# Side-chain choices in a minibinder against a YokE-like PH domain

The target is a YokE-like PH domain-containing protein from Clostridia, and the sequence here may be just one domain of it.

Target sequence: MAIKIYTENFPEKIMEKLFSNHVISQKDDILAVYVNTFLGHINDACIITPEKIIQWINKRNAVERKVLSFKKIKDITYEEKGLYGYINYHLSTKKTFVIKLNRQDGEKFYNLSRETWEKSEE

Starting minibinder, 63 residues: MKKRYIIYLRSKDSGGSGPFFSEDEADYYVELYGDPDNSEVIAKKIAAYKSDPDYDVRVEVEQ

In silico complex, binder last:
């Protein structure tokens, strides 16, 4: 099982796949990448930029790219249950956007999300 | 050729209803990419988002 979170030294092949699938663009400043890979295939990914969170879900029957701006976020909380870590992005509208990650990596990605979000509010 | 579907989701708590809202009013958005051969799958996904009782949905299509 490969390391799933990168904050530097982003693997060229992973970044090329994210770019070619239009998950990220040359204009994006990439601060962190969470990837779930199996046999060289990216099953899903989450990306942090200075302005937004991108979630990419790469299922054979549908490909989704979800985008949440930090401007819409009022708070970010984290909880663990079973095998998963849950990052709850609480929105200004009182709704919650939830990302479910591997438990081993969830808290690290939560901390990166919160640090970036707090900086975006300055 | 592939089409890009953009689904904007705005909380119904915002005081409006239906798809008549500006893009920056959305809480978040979702992009779906589909070949013409997968048009039924894309339609089902859009319908699923539209069925969410918490959100008003606006759908845009780009070619």
């Amino acid at each position: 099982m490969a390391i799933k979170i990168y904050t530097e030294n982003f693997p060229e092949k992973i970044m090329e796949k994210l770019f070619s699938n239009h998950v990220i663009s040359q204009k994006d400043d990439i601060l962190a990448v969470y990837v779930n890979t199996f046999l060289g295939h990216i099953n899903d990914a989450c990306i942090i930029t200075p302005e937004k969170i991108i979630q990419w879900i790469n299922k054979r029957n549908a490909v989704e790219r979800k985008v949440l701006s930090f401007k819409k976020i009022k708070d970010i909380t984290y909880e663990e249950k079973g095998l998963y870590g849950y990052i709850n992005y609480h929105l200004s509208t009182k709704k919650t956007f939830v990302i479910k990650l591997n438990r081993q990596d969830g808290e690290k990605f939560y901390n990166l999300s919160r640090e970036t979000w707090e900086k975006s509010e300055e | 050729m592939k089409k890009r579907y953009i689904i904007y989701l705005r909380s119904k708590d915002s005081g409006g209803s239906g798809p008549f809202f500006s893009e920056d009013e959305a809480d978040y958005y979702v992009e779906l990419y589909g070949d013409p051969d997968n048009s039924e799958v894309i339609a089902k996904k859009i319908a699923a988002y539209k069925s969410d009782p918490d959100y008003d949905v606006r759908v845009e299509v780009e070619q």

The site centres on an exposed target strand, A62 to L68, with the R60–N61 loop at one end and K72, L91, T93, K95 and F97 around the other. The binder lays its second strand alongside, pairing the backbones of its Y29 and E31 with target V67 and R65, while its helix covers target N61, A62 and E64.

Every structure and outcome here comes from a prediction model, with nothing measured at the bench. Each trial mutates the parent, meaning the best design so far, and is compared with it.

## The binder's helix and the loop before it

Trial 1, R4Y with K45R, is predicted to bind better. In the helix, R45 keeps the salt bridge to target E64 but gives up the lysine's packing against A62 and E64. Binder V30 and Y49 now pack on E64, and Y33 on V63. Position 4, in the first strand, has no lasting target contact either way. The broader packing may explain the gain, though neither mutation can be credited alone. Both go into the parent.

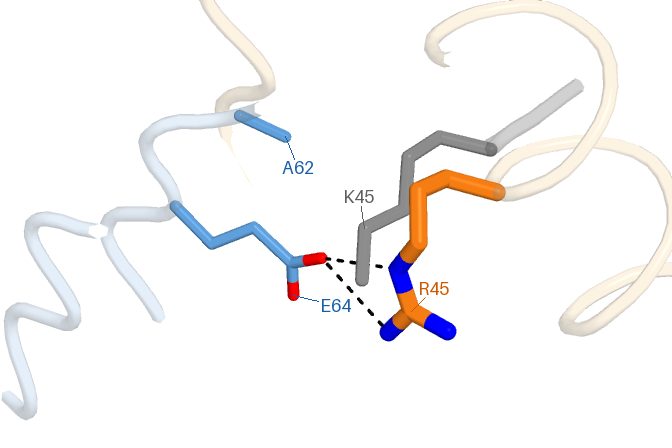
K45R beside target A62 and E64, with the old side chain in gray, the new one in orange and target residues in blue. Throughout, dashed lines are the polar contacts of just the one model drawn; the discussion ignores those that don't recur across predictions.

Trial 2 combines D35P, D37E and V61E and is predicted to bind far worse. The model finds no reliable docking. Neither the two loop aspartates nor binder V61, in the third strand, has a steady target contact in the parent, so contacts do not explain this.

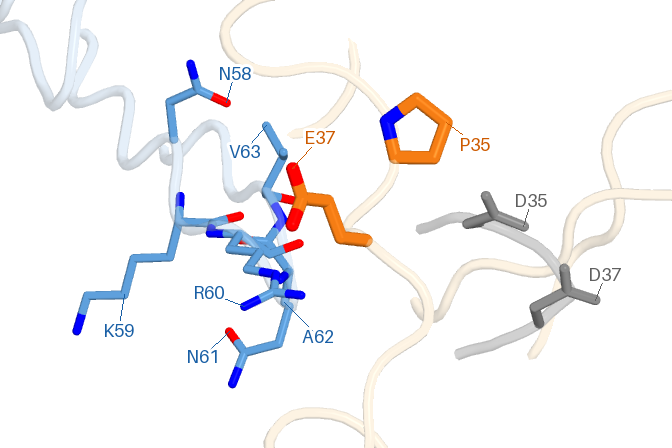
D35P and D37E near target N58 to V63, overlaid on the parent's pose.

Trial 3, K3L with N38Y, is much less likely to bind, by the model, and again gives no trustworthy complex. Binder K3 makes no regular target contact, and N38 only grazes target R60 and N61. Tyrosine adds a large ring beside that loop, but its effect cannot be separated from K3L.

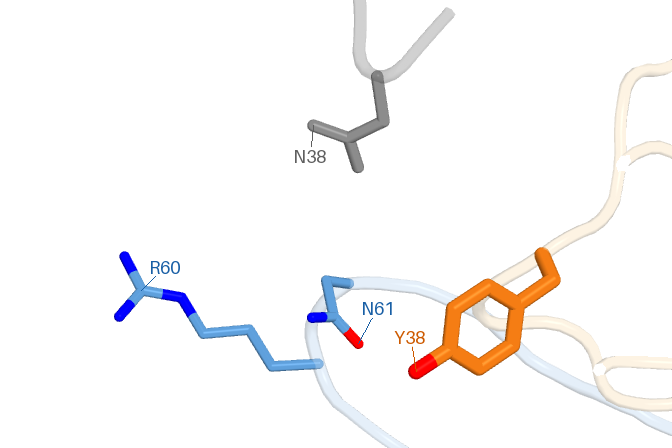
N38Y near target R60 and N61, overlaid on the parent's pose.

Trial 4 brings together N38Y, V41I and V61E, and is predicted to impair binding severely. Binder V41 rests on target N61 in the parent, so two side chains grow next to the same loop. Crowding is plausible, but the placement is too uncertain to show it.

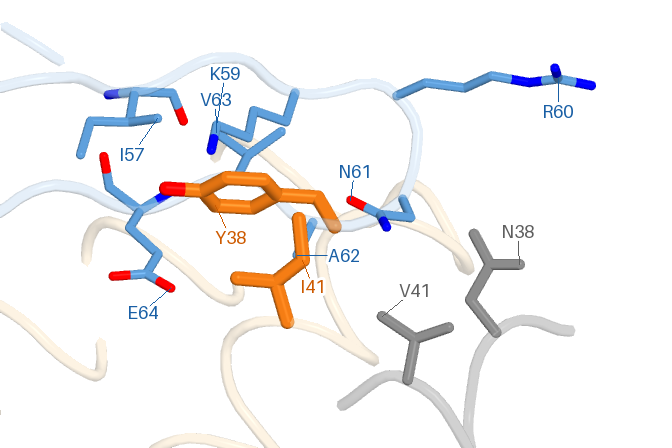
N38Y and V41I near target R60, N61 and A62, overlaid on the parent's pose.

## The paired strand and its flanks

In trial 5, K3L, L32I and D35P together are expected to hurt badly. Of these binder positions, only L32 steadily touches the target, packing on E64. Isoleucine moves its branch closer to the backbone, but without a dependable pose the cause stays open.

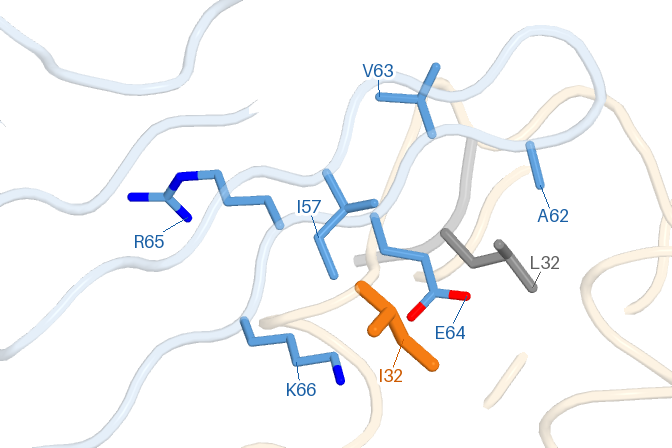
L32I near target A62 to K66, overlaid on the parent's pose.

Trial 6, with A26T, L32M and I42E, is predicted to bind worse. T26 retains the backbone hydrogen bond to target K72, and M32 still packs on E64. The helix loses the light touch of I42 on target A62. Glutamate there also brings negative charge to the region around target E64, which may be unfavorable.

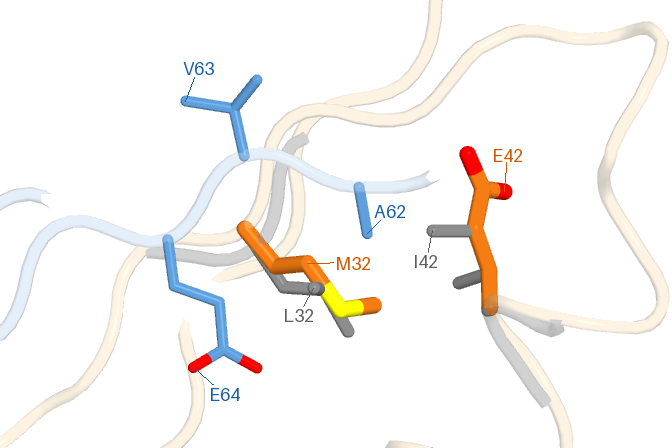
L32M and I42E beside target A62, V63 and E64.

Trial 7 pairs L32I with N38Y and is predicted to be harmless, with no real gain. I32 packs on target E64 as leucine does, and Y38 settles against N61. Binder Y33 adds hydrogen bonds to target W56 and the backbone of N21. So both mutations can be accommodated, at least together, and extra contacts need not improve a design. The parent stays as it is.

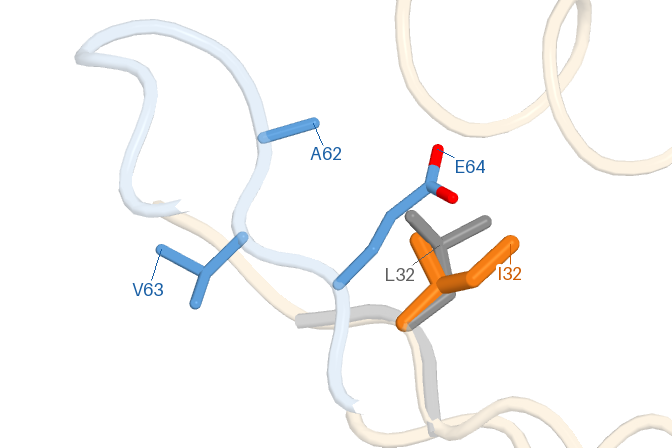
L32I beside target A62, V63 and E64.

Trial 8 makes A26E, V30I and Y55M, a set predicted to be very harmful. Each keeps its partners on the target: E26 bonds through its backbone to K72, I30 packs on E64 and K66, and M55 lies against K95. Elsewhere, binder D27 stops packing on T93 and Y49 on E64, while D13 gains contact with K94 and D52 a salt bridge to K95. Losing close packing may outweigh these gains at exposed lysines.

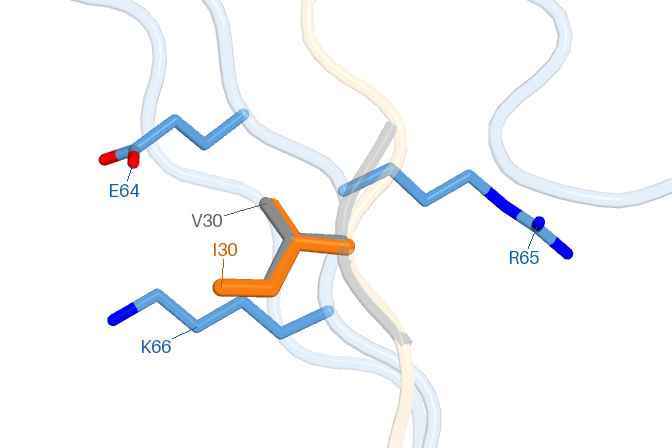
V30I beside target E64, R65 and K66.

Trial 9, consisting of D24N, L32F and Y55F, is also predicted to bind far worse. N24 keeps its backbone bond to target K72, F32 stays on E64, and F55 reaches L91 as well as K95. Binder Y28 and R45 gain packing too. However, A26 loses its backbone bond to K72, and D27 loses both its hydrogen bond and its packing with T93. Together with trial 8, this suggests that the fit of D27 against T93 matters.

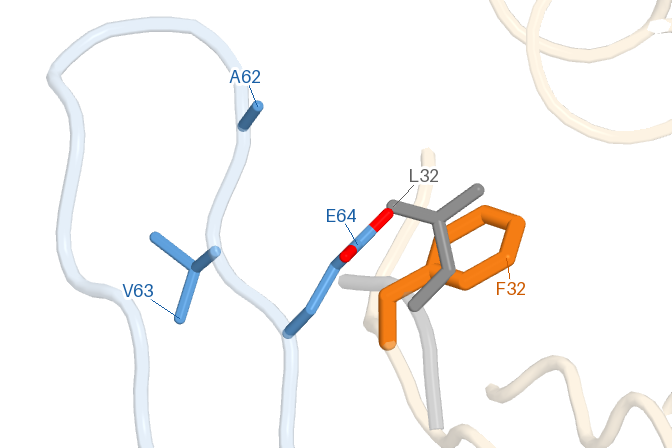
L32F beside target A62, V63 and E64.

## Around target N61, E64 and K95

Trial 10 introduces N38S, R45K and D52N, and is predicted to improve binding. Where asparagine only brushes the target loop, S38 packs on N61 and hydrogen bonds to its backbone, a job that suits a short hydroxyl side chain. K45 keeps the E64 salt bridge and regains packing on A62 and E64, while binder L32 and Y49 stop packing on E64. Position 52 has no steady contact before or after. Serine is an appealing explanation, though it is not tested alone. All three mutations are carried forward.

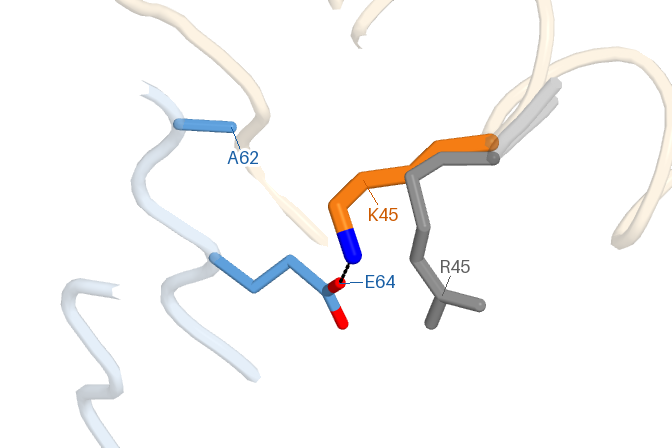
R45K beside target A62 and E64.

Trial 11, Y49L with D54R, is expected to hurt a great deal. Leucine cannot make the tyrosine's hydrogen bond to target E64 and loses contact with the target. R54 still touches target K95, but a salt bridge has become a meeting of like charges. Binder K45 also loses its packing. New contacts from S11, L32 and S38 apparently cannot make up for these losses.

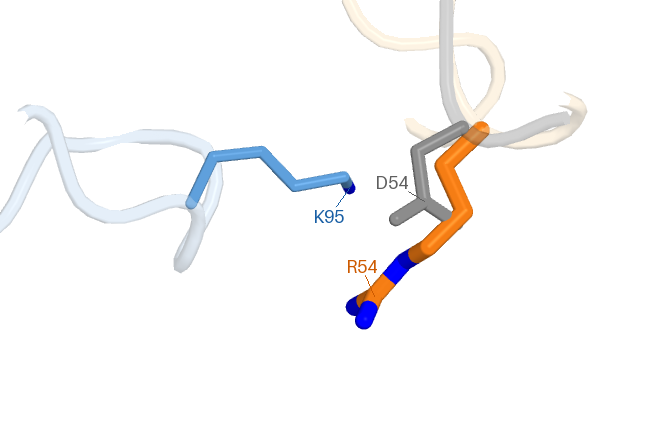
D54R beside target K95.

Trial 12 changes Y28L, Y29I and D54T, and is less likely to bind, by the model. L28 keeps target F97 but no longer reaches L68. I29 preserves the backbone pairing with V67 without the tyrosine's packing, so both rings seem useful for covering hydrophobic surface. T54 offers target K95 a hydrogen bond in place of a salt bridge, and binder D13 loses its own bridge to that lysine. On target E64, L32 gains packing and K45 loses it.

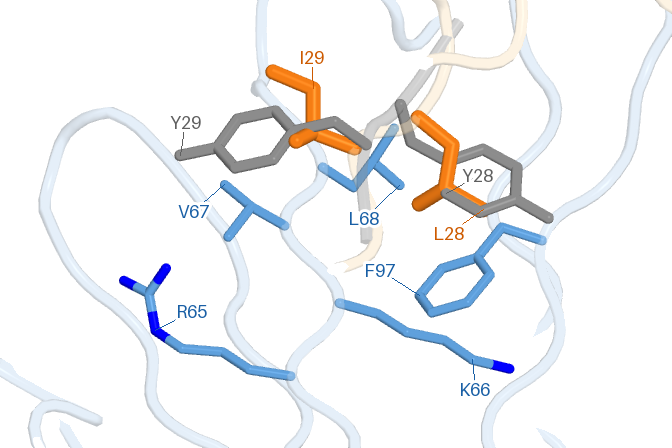
Y28L and Y29I beside target V67, L68 and F97.

Trial 13, made up of D35P, K44A and K45R, is predicted to be helpful. Unlike the aspartate, P35 packs on target N61, and proline may also stiffen the binder loop. A44, like the lysine before it, has no steady contact. R45 again keeps the E64 salt bridge without the lysine's packing, while binder L32 and Y49 pack on E64. All three mutations join the parent.

D35P also appears in trials 2 and 5, so its value may depend on its company. Position 45 has now switched both ways in improved designs, always keeping its positive charge.

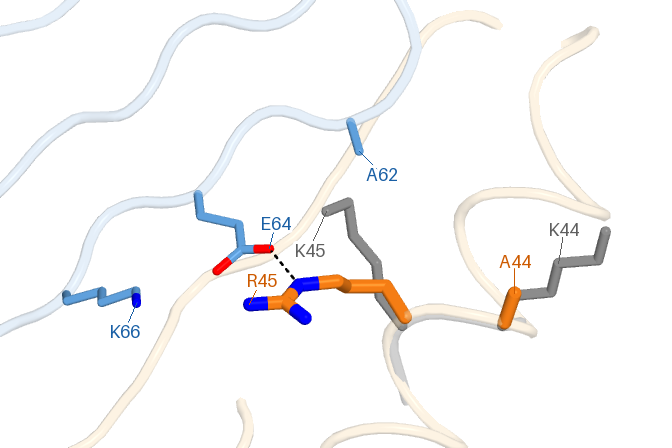
K44A and K45R near target A62, E64 and K66.

## Binder positions 32 and 38

Trial 14, I7L with S38Y, is predicted to bind far worse, with no convincing docking. Binder I7, in the first strand, has no regular target contact. The other mutation removes the serine that bonds to the backbone of target N61, making it the more obvious suspect.

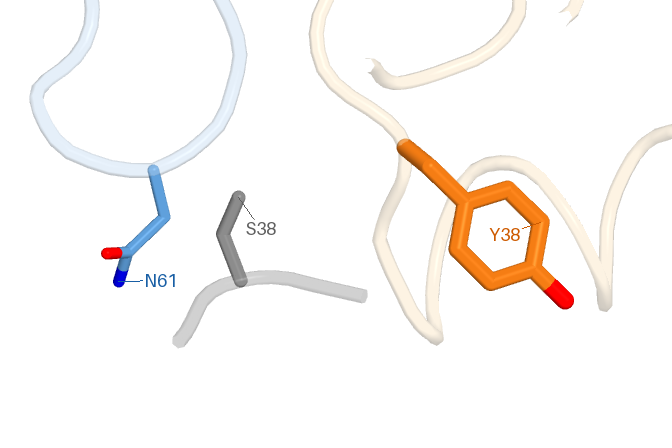
S38Y near target N61, overlaid on the parent's pose.

Trial 15 combines L32I, S38Y and V41I and is predicted to impair binding sharply. It alters the binder's contact with target E64 and enlarges two residues that sit on N61. The model cannot place the variant with confidence, so any clash is conjecture.

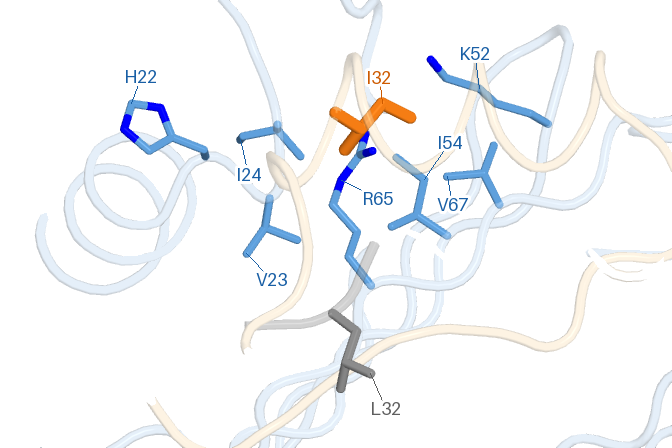
L32I with target residues including I54, R65 and V67, overlaid on the parent's pose.

Trial 16, with L32I, S38Y and E40D, is far less likely to bind, by the model. The binder shifts, and I32 and Y38 lose their positions' contacts with target E64 and N61. Helix position 40 has no steady contact either way. Packing of binder E31 on R65, P35 on N61 and I42 on A62 also disappears. The I32 and Y38 pair is tolerated in trial 7, so the surrounding sequence seems to matter.

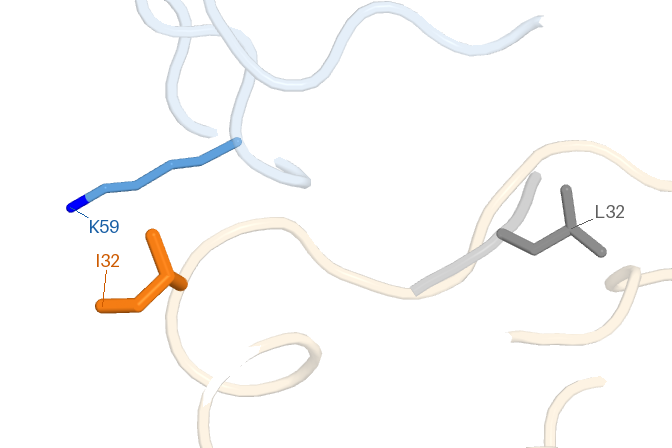
L32I with target K59, the parent overlaid on the variant's pose.

Trial 17 makes only S38Y and E40D, and is predicted to be very harmful. No reliable pose emerges even with binder L32 intact. Since E40 makes no steady target contact, replacing the serine at target N61 is the likelier cause. Tyrosine may fit poorly in a loop that now holds P35, although that is untested.

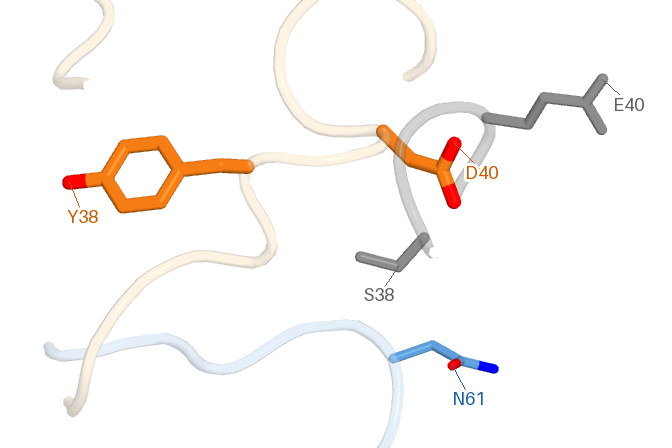
S38Y and E40D with target N61, overlaid on the parent's pose.

Trial 18, comprising L32A, S38H and D54E, is expected to hurt greatly and also leaves the docking unresolved. Alanine trims the side chain that packs on target E64, histidine puts a ring in place of the serine at N61, and glutamate lengthens the acid paired with K95. Any of these could contribute.

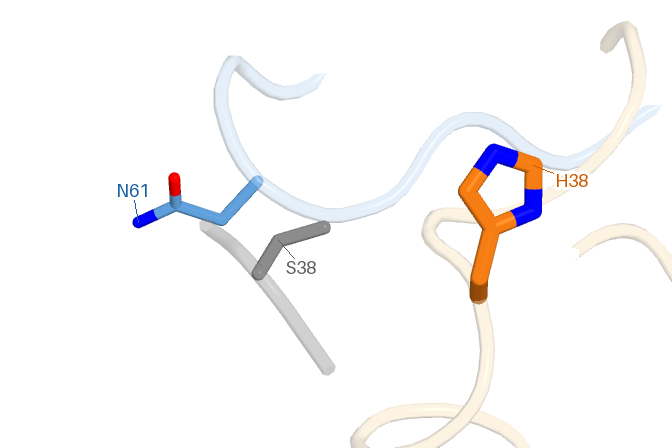
S38H near target N61, overlaid on the parent's pose.

## The whole interface

The best design is the one from trial 13, carrying R4Y, D35P, N38S, K44A, K45R and D52N. It is predicted to bind far better than the start, with a confidently modelled interface.

Final sequence: MKKYYIIYLRSKDSGGSGPFFSEDEADYYVELYGPPDSSEVIAARIAAYKSNPDYDVRVEVEQ

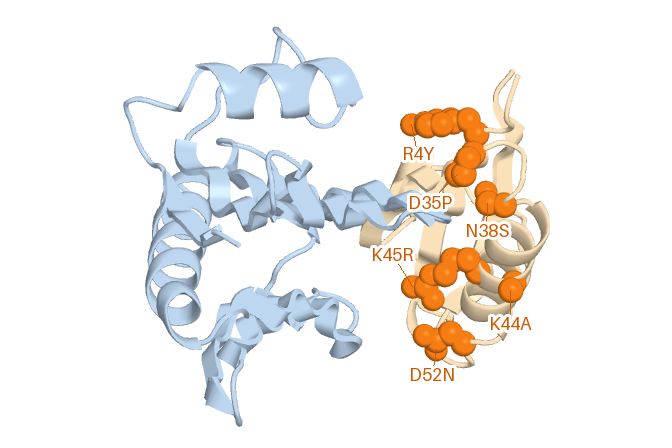
The final complex, with the target in pale blue, the binder in pale orange and side chains that differ from the start as orange spheres.

The predictions favor a binder that extends the target's sheet, with Y29, E31 and Y33 pairing to the backbones of target V67, R65 and V63. Along that strand they favor tyrosines at 28 and 29 to cover target L68, F97 and V67, and an acid at 31 for R65. Binder D27 should stay seated on target T93, with the backbones of 24 and 26 bonded to K72.

Target E64 is best served in these models by lysine or arginine at binder 45, a hydrogen-bonding tyrosine at 49, and aliphatic packing from 30 and 32. Target K95 suits aspartates at 13 and 54, with Y55 alongside. Near target N61, the preferred set is compact: P35, S38 and V41.

Since every trial changes several residues, the warnings are inferences. The predictions argue against swapping S38 for a ring, removing the negative charge at 54, putting an acid at 42, or trading the tyrosines at 28, 29 and 49 for aliphatic residues.